Designing an antibody Fv against ThiS

The site on ThiS, a small bacterial sulfur carrier, poses a mixed chemical problem. Hydrophobic side chains lie beside charges of both signs, and the chain ends in a run of glycines, which are flexible and offer a partner nothing but backbone.

Target sequence: MNLKINGNQIEVPASVKTVAELLTHLELDNRIVVVERNKDILQKDDHTDTSVFDGDQIEIVTFVGGG

Starting Fv: VH: EVQLVESGGGLVQPGGSLRLSCAASGFNIIIYDMNWVRQAPGKGLEWVGFILSMVDGFTTEYSTSVKGRFTISRDNSKNTLYLQMNSLRAEDTAVYYCARTSPYNYFEFWGQGTLVTVSS VL: DIQMTQSPSSLSASVGDRVTITCRASSSVSYLHWYQQKPGKAPKLLIYDASKLQSGVPSRFSGSGSGTDYTLTISSLQPEDFATYYCQQYSNYQYTFGQGTKLEIK

In silico complex, binder last:
């Protein structure tokens, strides 16, 4: 599956099905982030229930730089 | 399997330039913070610099010993990290490692290293 | 810049000895890690985040400390533990290694 994440084409495993799983794949699950999927800003509580599909545009904004 | 393979080391004169490459396999380089670490023969480890992940804007930072002379870059289509070394000095003689950073800011995976010798 | 000072710089010890290596930072650090390096090899992580044992590392290795003062302990030295040990800090977009502690057989 290919996503556009922060302007970059990224191939992710087909096992990634939700925004929460995408964040885990990107090793961002323990960081404070805001996710926008196809121009829709998601609440944190929606990450586990929001699906990602091939060709989705994802913007990830971090609030605390680096760990 | 995660692998990092450095190349491009060799003999260069003081004041010269050299570009090192680090070919990554088993992961996508743009997702991770990537580092260069060097070790002079018989000496300790010295961090050289990093390039941050995509979500952190690919920001670079360097140790004071190399800032202004060395540049870290990447080619995402080749999954490759680079170190451009300019104005080389004898004290830059070292084995150069590339390394992938963990979420706890330790170096999780290392390459085998490539030797750079700066000598007349 | 944060300076990392290891003590001692070198150490001679016998198999079975308890060995303690210290690492002092010039100011508080966000993360502190310990590595083992054998000649001709890349460093190997032993302890991360001061006290957490990396997978596959023997339990005779332990770490402790916080703030500026950190300790690596080998509870009963084995022949394969003769190597050079480094601490490594991260804080504010900077990585710093200690100068290393060479552990030699007595």
């Amino acid at each position: 599956m290919n996503l556009k994440i922060n302007g970059n084409q990224i191939e992710v495993p087909a096992s990634v099905k939700t925004v929460a799983e995408l964040l885990t794949h990107l090793e961002l699950d323990n960081r404070i982030v805001v996710v926008e999927r196809n121009k829709d800003i998601l609440q944190k509580d929606d990450h586990t229930d929001t699906s990602v599909f091939d060709g989705d545009q994802i913007e990830i904004v971090t609030f605390v730089g680096g760990g | 399997e995660v692998q990092l393979v450095e190349s491009g080391g060799g003999l260069v004169q003081p004041g010269g330039s050299l570009r090192l490459s680090c070919a990554a396999s088993g992961f996508n380089i743009i997702i991770y913070d990537m580092n260069w670490v060097r070790q002079a023969p018989g000496k300790g480890l010295e961090w050289v610099g990093f390039i941050l992940s995509m979500v952190d804007g690919f920001t670079t930072e360097y140790s004071t010993s190399v800032k202004g002379r060395f540049t870290i870059s990447r080619d995402n289509s080749k999954n490759t990290l680079y170190l451009q070394m300019n104005s080389l000095r004898a004290e830059d003689t070292a084995v150069y490692y590339c390394a992938r950073t963990s979420p706890y800011n330790y170096f999780e995976f290392w390459g085998q290293g490539t030797l750079v010798t700066v000598s007349s | 810049d944060i300076q990392m000072t290891q003590s001692p710089s070198s150490l001679s010890a016998s198999v079975g000895d308890r060995v303690t290596i210290t690492c002092r930072a010039s100011s508080s650090v966000s993360y502190l890690h310990w590595y083992q390096q054998k000649p001709g090899k890349a460093p190997k992580l032993l302890i991360y985040d001061a006290s957490k044992l990396q997978s596959g590392v023997p339990s005779r290795f332990s770490g402790s400390g916080s703030g500026t003062d950190y300790t690596l302990t080998i509870s009963s030295l084995q022949p394969e533990d003769f190597a050079t040990y480094y601490c490594q800090q991260y804080s504010n977009y900077q990585y710093t290694f200690g100068q290393g502690t060479k552990l030699e057989i007595k």

All structures and binding effects here are computed predictions, not measurements. Binder residues are marked heavy or light and numbered sequentially along each chain. Each round modifies the baseline, the best design so far.

Round 1 mutates heavy I to L at position 30, D to P at position 56 and P to V at position 103, one in each heavy CDR. The starting design has no reliable pose, so the original contacts are unknown. Computed against that design, the set is negative for binding and is dropped. The variant cannot be placed reliably either, leaving no structural explanation.

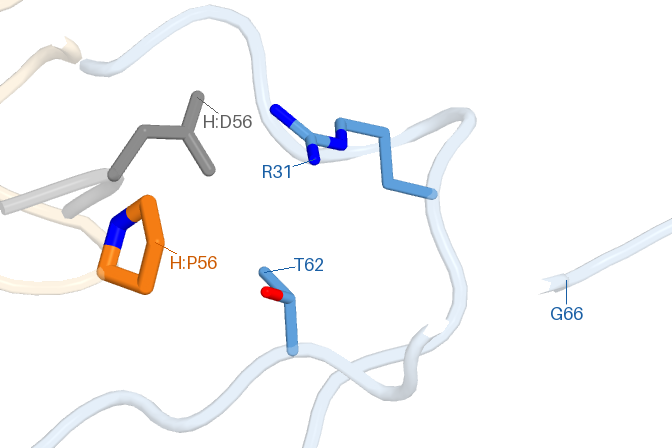
Heavy D to P at position 56 near target R31, T62 and G66, with the old side chain gray, the new one orange and target residues blue. Throughout, dashed lines are the polar contacts of just the one model drawn; the discussion ignores those that don't recur across predictions.

Round 2 mutates heavy T to S at position 101, N to H at position 105 and E to P at position 108, all in CDR-H3 and again without known contacts. Predicted affinity improves, and this becomes the baseline. A credible pose emerges, with heavy H105 grazing target G66 and G67. Heavy S101 and P108 make no consistent contact and may shape the loop, but no single mutation can be credited.

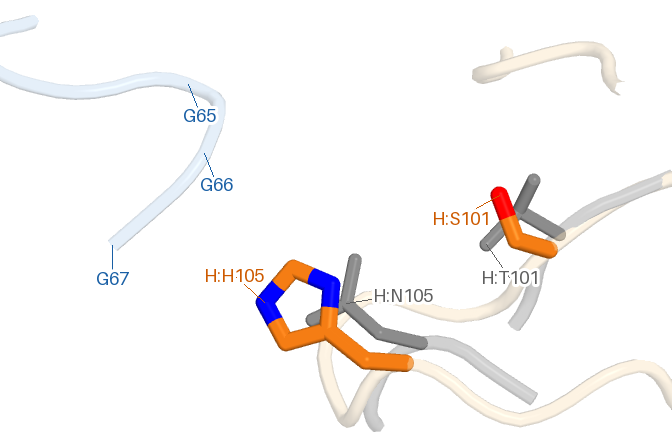
Heavy N to H at position 105 and T to S at position 101, with target G65, G66 and G67.

Round 3 mutates heavy L to D at position 52 and D to E at position 56 in CDR-H2, and light Y to Q at position 90 in CDR-L3. Heavy L52 grazes target G66, while heavy D56 salt-bridges target R31 and hydrogen-bonds to T62. Light Y90 bonds to the target's G66 backbone and rests against G67. The variant shows far poorer predicted binding and is discarded. It has no dependable pose, possibly because several anchors are disturbed together.

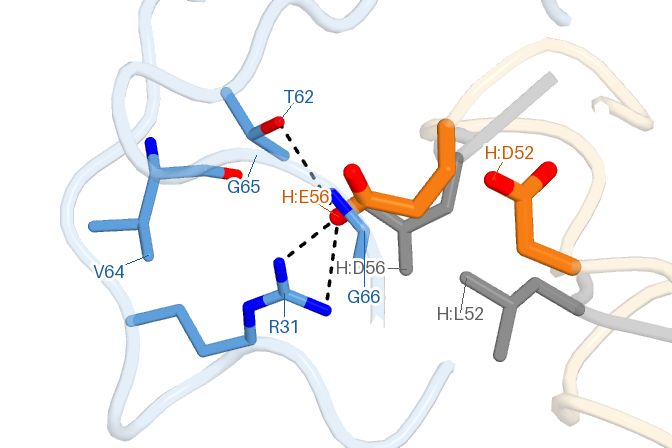
Heavy D to E at position 56 and L to D at position 52, with target R31, T62 and G66.

Round 4 mutates heavy Y to R at position 32 in CDR-H1, where the tyrosine lies against target E27. The mutation is predicted to strengthen binding and is kept. Arginine preserves that packing, adds a salt bridge to target E27 and hydrogen-bonds to the H25 backbone. Heavy I31 also gains contact with target I10 and H25. A long, positive side chain probably suits this acidic spot.

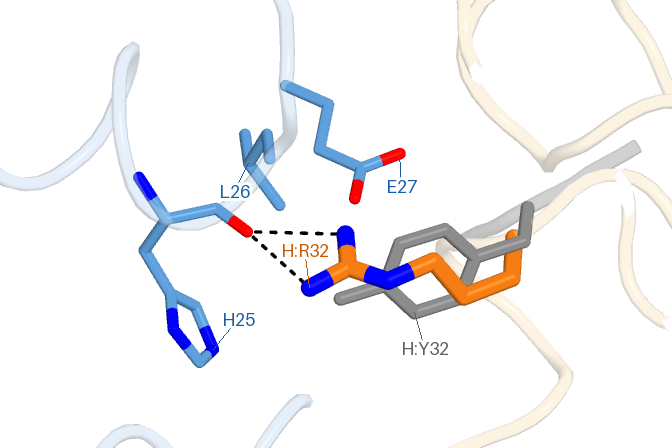
Heavy Y to R at position 32, with target H25, L26 and E27.

Round 5 mutates heavy D to L at position 56, the salt-bridge partner of target R31. Put simply, the binder is expected to stick less tightly, so aspartate stays. Leucine touches target R31 and V64, and contacts appear elsewhere with N6 and G66, but heavy I31 loses target H25. The added packing apparently cannot replace the charge pair.

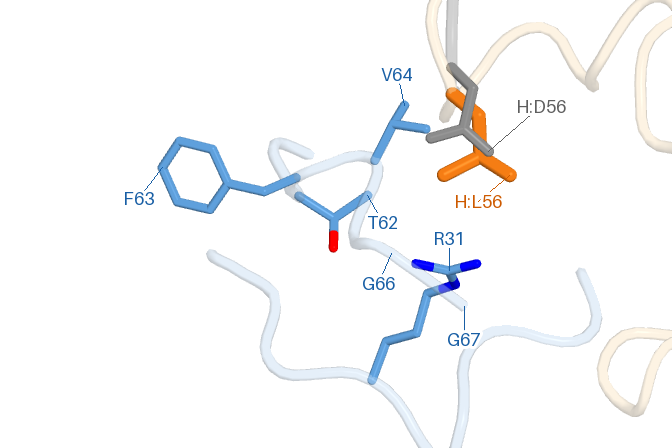
Heavy D to L at position 56, with target R31, T62 and V64.

Round 6 mutates light Y to R at position 93, a CDR-L3 residue that only brushes target V64 and G65. Computed against the baseline, the mutation is about flat for binding and is not adopted. Arginine finds no lasting partner, suggesting that the tyrosine contributes little.

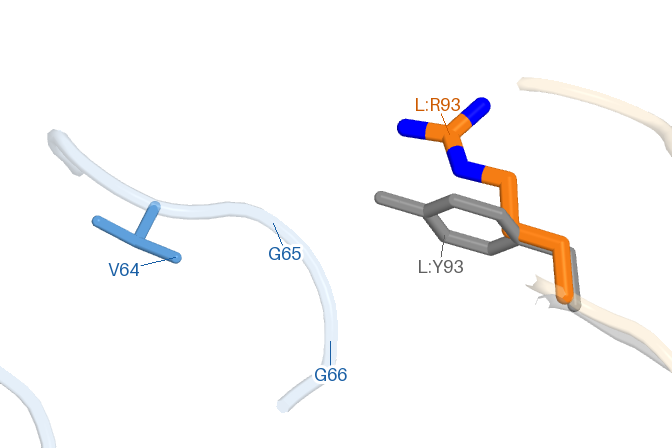
Light Y to R at position 93, with target V64, G65 and G66.

Round 7 mutates heavy I to V at position 30, R to Q at position 32 and V to I at position 55. Heavy I30 touches target I10, and heavy R32 holds target H25 and E27. Heavy V55 sits against target L28, I60 and T62, with a backbone hydrogen bond to T62. Predicted affinity falls, and the baseline stands. Heavy V30 reaches target N8 as well as I10, but heavy Q32 only skims target E27, heavy I55 keeps the packing without the bond, and heavy I31 loses target H25. The lost arginine interactions are a plausible cause, though not isolated here.

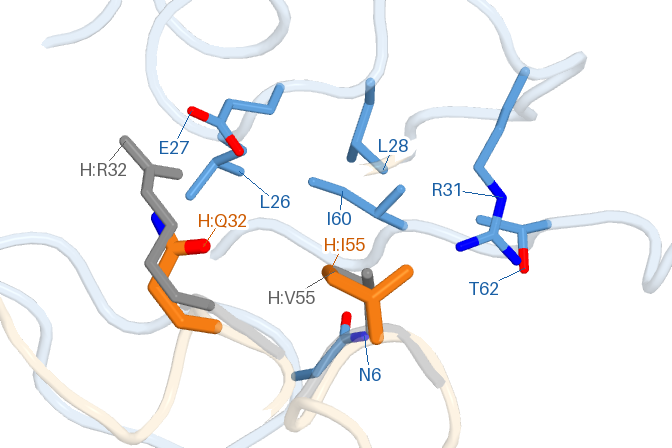
Heavy V to I at position 55 and R to Q at position 32, with target E27, L28, I60 and T62.

Round 8 mutates heavy I to L at position 31, R to G at position 32 and V to N at position 55. Heavy I31 nestles against target I10, H25 and L26, and the other two begin with the same contacts as in round 7. The variant shows much poorer modelled binding and is rejected. No reliable pose remains, perhaps because a charge pair and hydrophobic packing are removed together.

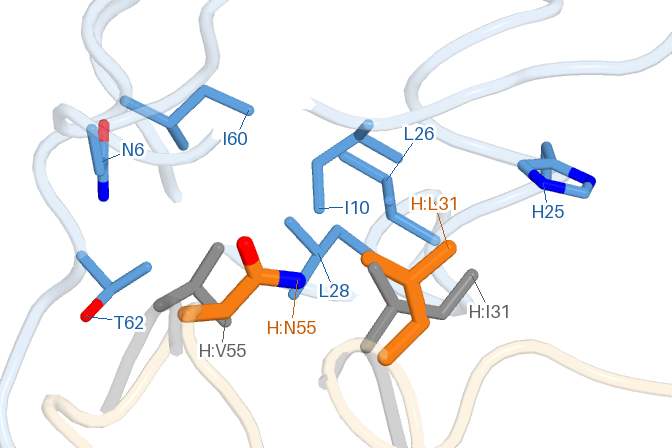
Heavy V to N at position 55 and I to L at position 31, laid onto the earlier pose, with target I10, H25, L28 and I60.

Round 9 mutates heavy M to V at position 54 in CDR-H2, where methionine contacts target strand residues I5, N8 and I10. The computation predicts stronger binding, and valine is carried forward. It keeps target N8 and I10 but gives up I5, while heavy L52 settles against target G66. A compact, less flexible side chain may seat the loop better.

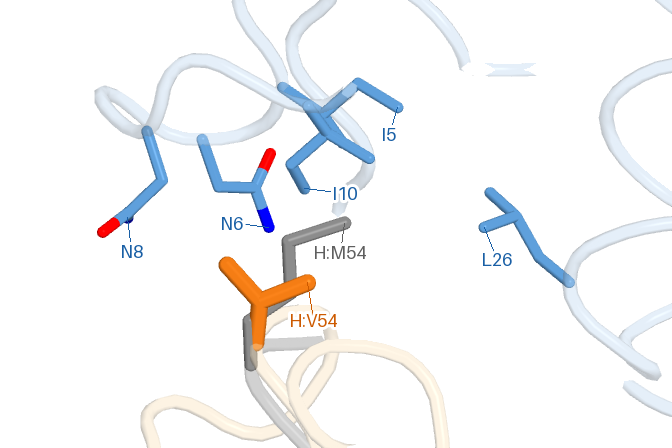
Heavy M to V at position 54, with target I5, N8 and I10.

Round 10 mutates light Y to N at position 93, where the ring now rests on target G65. The binder is expected to stick about as before, and the baseline is unchanged. Asparagine makes no stable contact, heavy L52 loses target G66, and heavy H105 loses a hydrogen bond to the target's G67 backbone. These losses do not explain the flat result.

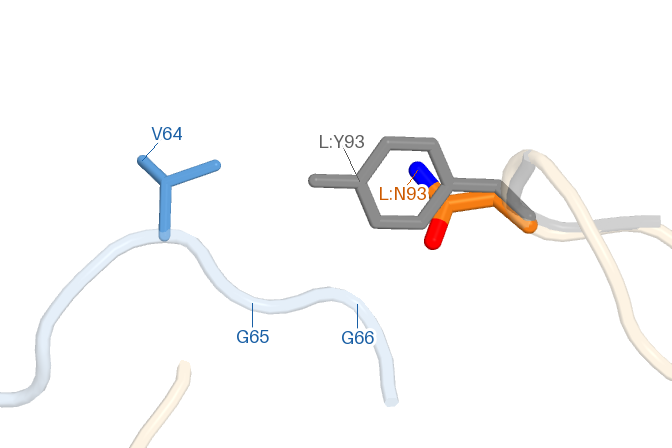
Light Y to N at position 93, with target V64, G65 and G66.

Round 11 mutates heavy I to L at position 31, F to T at position 58 and Y to F at position 104. Heavy I31 contacts target I10, H25 and L26, and heavy F58 in CDR-H2 covers target N8. Heavy Y104 in CDR-H3 touches and hydrogen-bonds to target N30. The computed effect is strongly negative for binding, and the set is dropped. The pose becomes uncertain. Altered branching, a lost ring and a lost hydroxyl could each contribute.

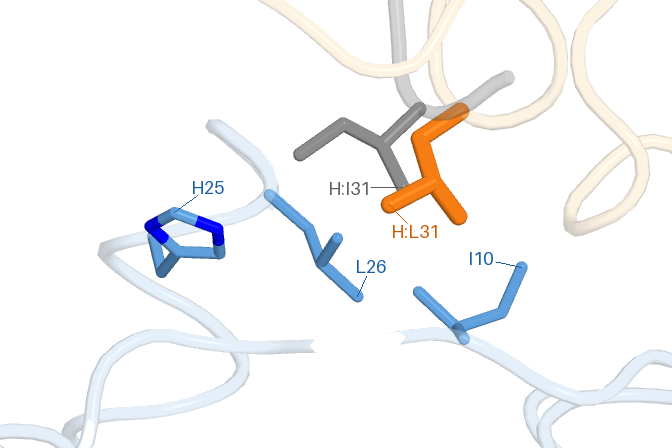
Heavy I to L at position 31, with target I10, H25 and L26.

Round 12 mutates heavy I to N at position 31, F to Q at position 58 and S to Q at position 102. The first two start with the contacts just described, while heavy S102 in CDR-H3 has no regular partner. Predicted affinity drops sharply, so none is kept. Again there is no trustworthy pose. Polar amides may be poor substitutes for the two hydrophobic side chains.

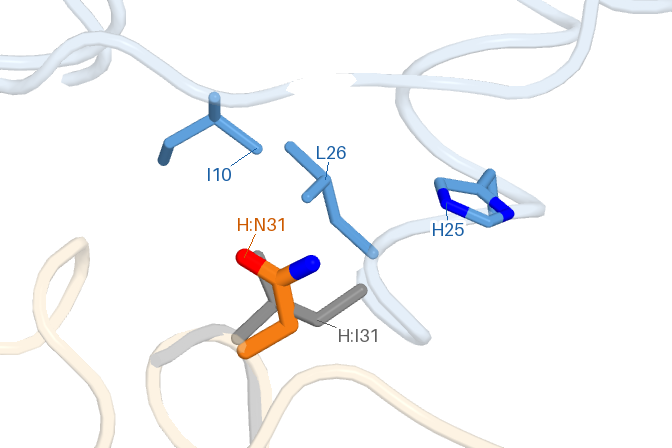
Heavy I to N at position 31, laid onto the earlier pose, with target I10, H25 and L26.

Round 13 mutates heavy D to N at position 33 in CDR-H1, which lightly touches target G67. The variant shows better predicted binding and becomes the baseline. Asparagine's own contact stays marginal, but light Y95 gains a hydrogen bond to the target's G67 backbone. Removing a negative charge may relieve repulsion from the target's terminal carboxylate.

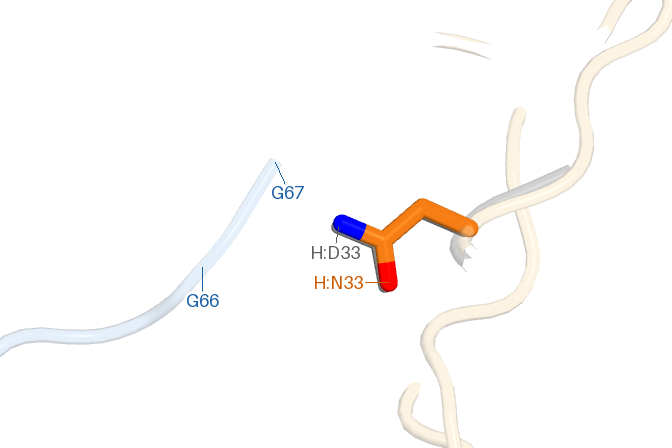
Heavy D to N at position 33, with target G66 and G67.

Round 14 mutates heavy I to L at position 30, heavy S to L at position 53 and light Y to N at position 93. Heavy I30 contacts target N8 and I10, heavy S53 in CDR-H2 has no persistent contact, and light Y93 lies on target G65. The combination is predicted to strengthen binding and is kept. Heavy L30 retains target I10, heavy L53 brushes target L26, L28 and R31, and light N93 grazes target G66 and G67. Heavy N33 and light Y90 gain hydrogen bonds to the target backbone at G66 and G67, respectively. A better-held tail may explain the gain, which belongs to the set as a whole.

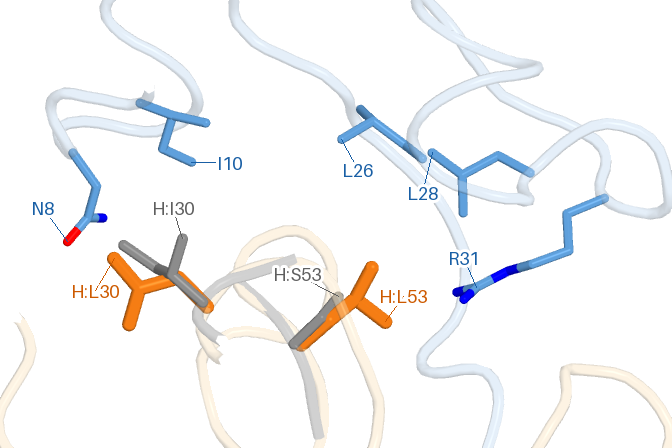
Heavy I to L at position 30 and S to L at position 53, with target N8, I10, L26, L28 and R31.

Round 15 mutates light Y to S at position 31, K to T at position 52 and Q to R at position 94, one in each light CDR. None of the old residues consistently touches the target. The binder is expected to stick less tightly, and the set is dropped. The new residues also lack steady contacts, yet both hydrogen bonds gained in round 14 disappear, suggesting an indirect effect.

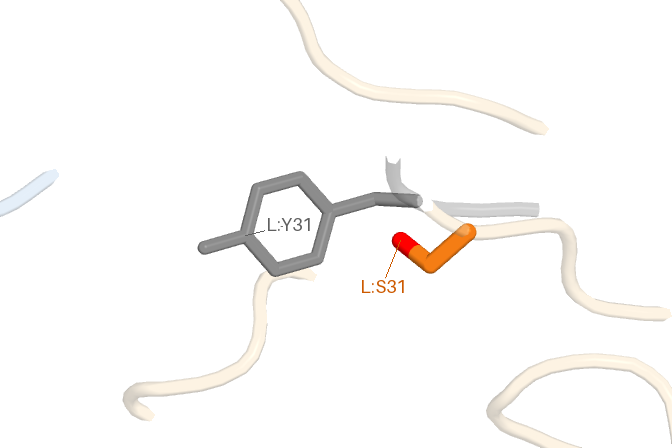
Light Y to S at position 31, with no target residue close enough to draw.

Round 16 mutates only light K to T at position 52, a CDR-L2 residue without a target partner. The computed result is essentially flat for binding, so lysine stays. Threonine makes no regular contact either, which suggests that this mutation alone does not account for round 15.

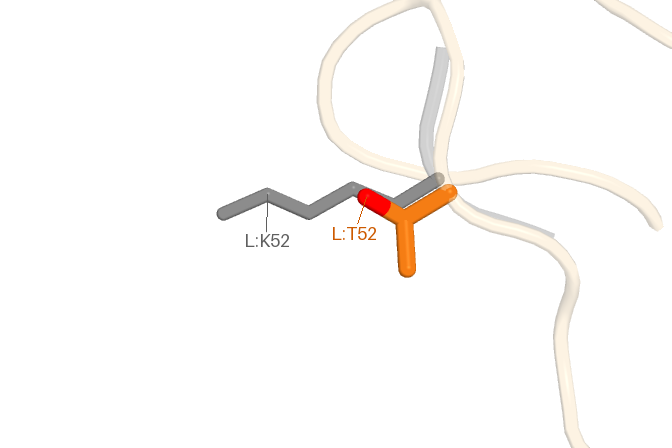
Light K to T at position 52, with no target residue close enough to draw.

Round 17 mutates heavy N to K at position 33, L to F at position 52 and S to A at position 101. Heavy N33 now bonds to the backbone of target G66 and G67, heavy L52 lies against target G66, and heavy S101 skims target G67. Predicted affinity is greatly diminished, and the baseline holds. None of the replacements keeps a contact, and target G67 also loses its packing with heavy F50 and its bonds to light Y90 and Y95. The larger lysine and phenylalanine may crowd out the tail.

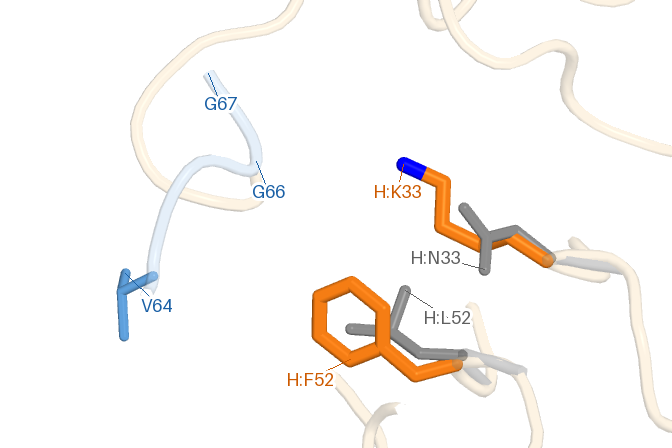
Heavy N to K at position 33 and L to F at position 52, with target V64, G66 and G67.

Round 18 mutates only light Y to S at position 31 in CDR-L1, where tyrosine has no sustained target contact. The variant shows poorer predicted binding and is not kept. Serine has none either, but heavy N33 loses its bond to the target's G66 backbone, as in round 15. The ring may support the loops around the tail.

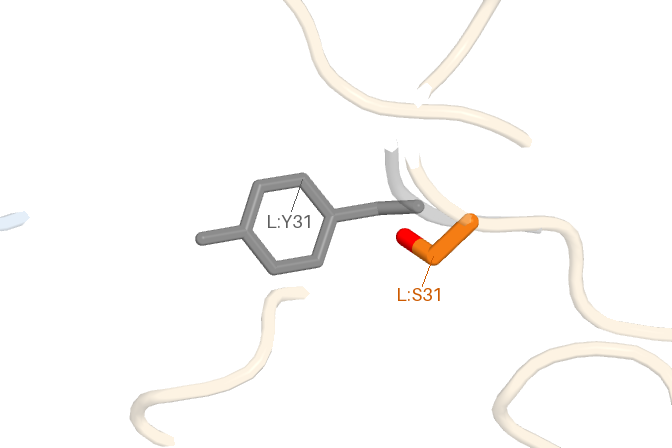
Light Y to S at position 31, with no target residue near enough to show.

The best design is the round 14 baseline, which carries the mutations of rounds 2, 4, 9, 13 and 14. Its predicted binding is far better than that of the start, and its interface is modelled with confidence.

Final Fv: VH: EVQLVESGGGLVQPGGSLRLSCAASGFNILIRNMNWVRQAPGKGLEWVGFILLVVDGFTTEYSTSVKGRFTISRDNSKNTLYLQMNSLRAEDTAVYYCARSSPYHYFPFWGQGTLVTVSS VL: DIQMTQSPSSLSASVGDRVTITCRASSSVSYLHWYQQKPGKAPKLLIYDASKLQSGVPSRFSGSGSGTDYTLTISSLQPEDFATYYCQQYSNNQYTFGQGTKLEIK

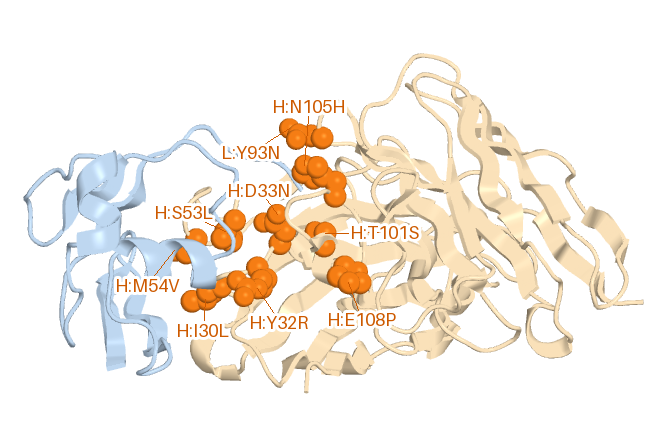
The final complex, with the target pale blue, the binder pale orange and side chains that differ from the start as orange spheres.

The predictions favor a binder that surrounds the target's glycine tail with hydrogen-bond donors. Heavy N33 and H105 and light Y90 and Y95 bond to its backbone, while heavy F50 and L52 supply packing. A neutral amide is preferred to an acid at heavy position 33, and light Y31 appears to help indirectly. Beyond the tail, they favor complementary charges, with heavy R32 facing target E27 and heavy D56 facing target R31.

The favored packing is largely aliphatic: heavy L30, I31 and a compact V54 around target I10, and heavy V55 against target L28 and I60. The aromatic heavy F58 and Y104 cover target N8 and N30, although neither is tested alone. Light positions 52 and 93 tolerate the substitutions tried singly. The predictions argue against breaking either charge pair or trimming light Y31 to serine. With less certainty, because the mutations come in groups, they also disfavor bulk or charge at heavy positions 33 and 52 and replacement of heavy I31 or V55.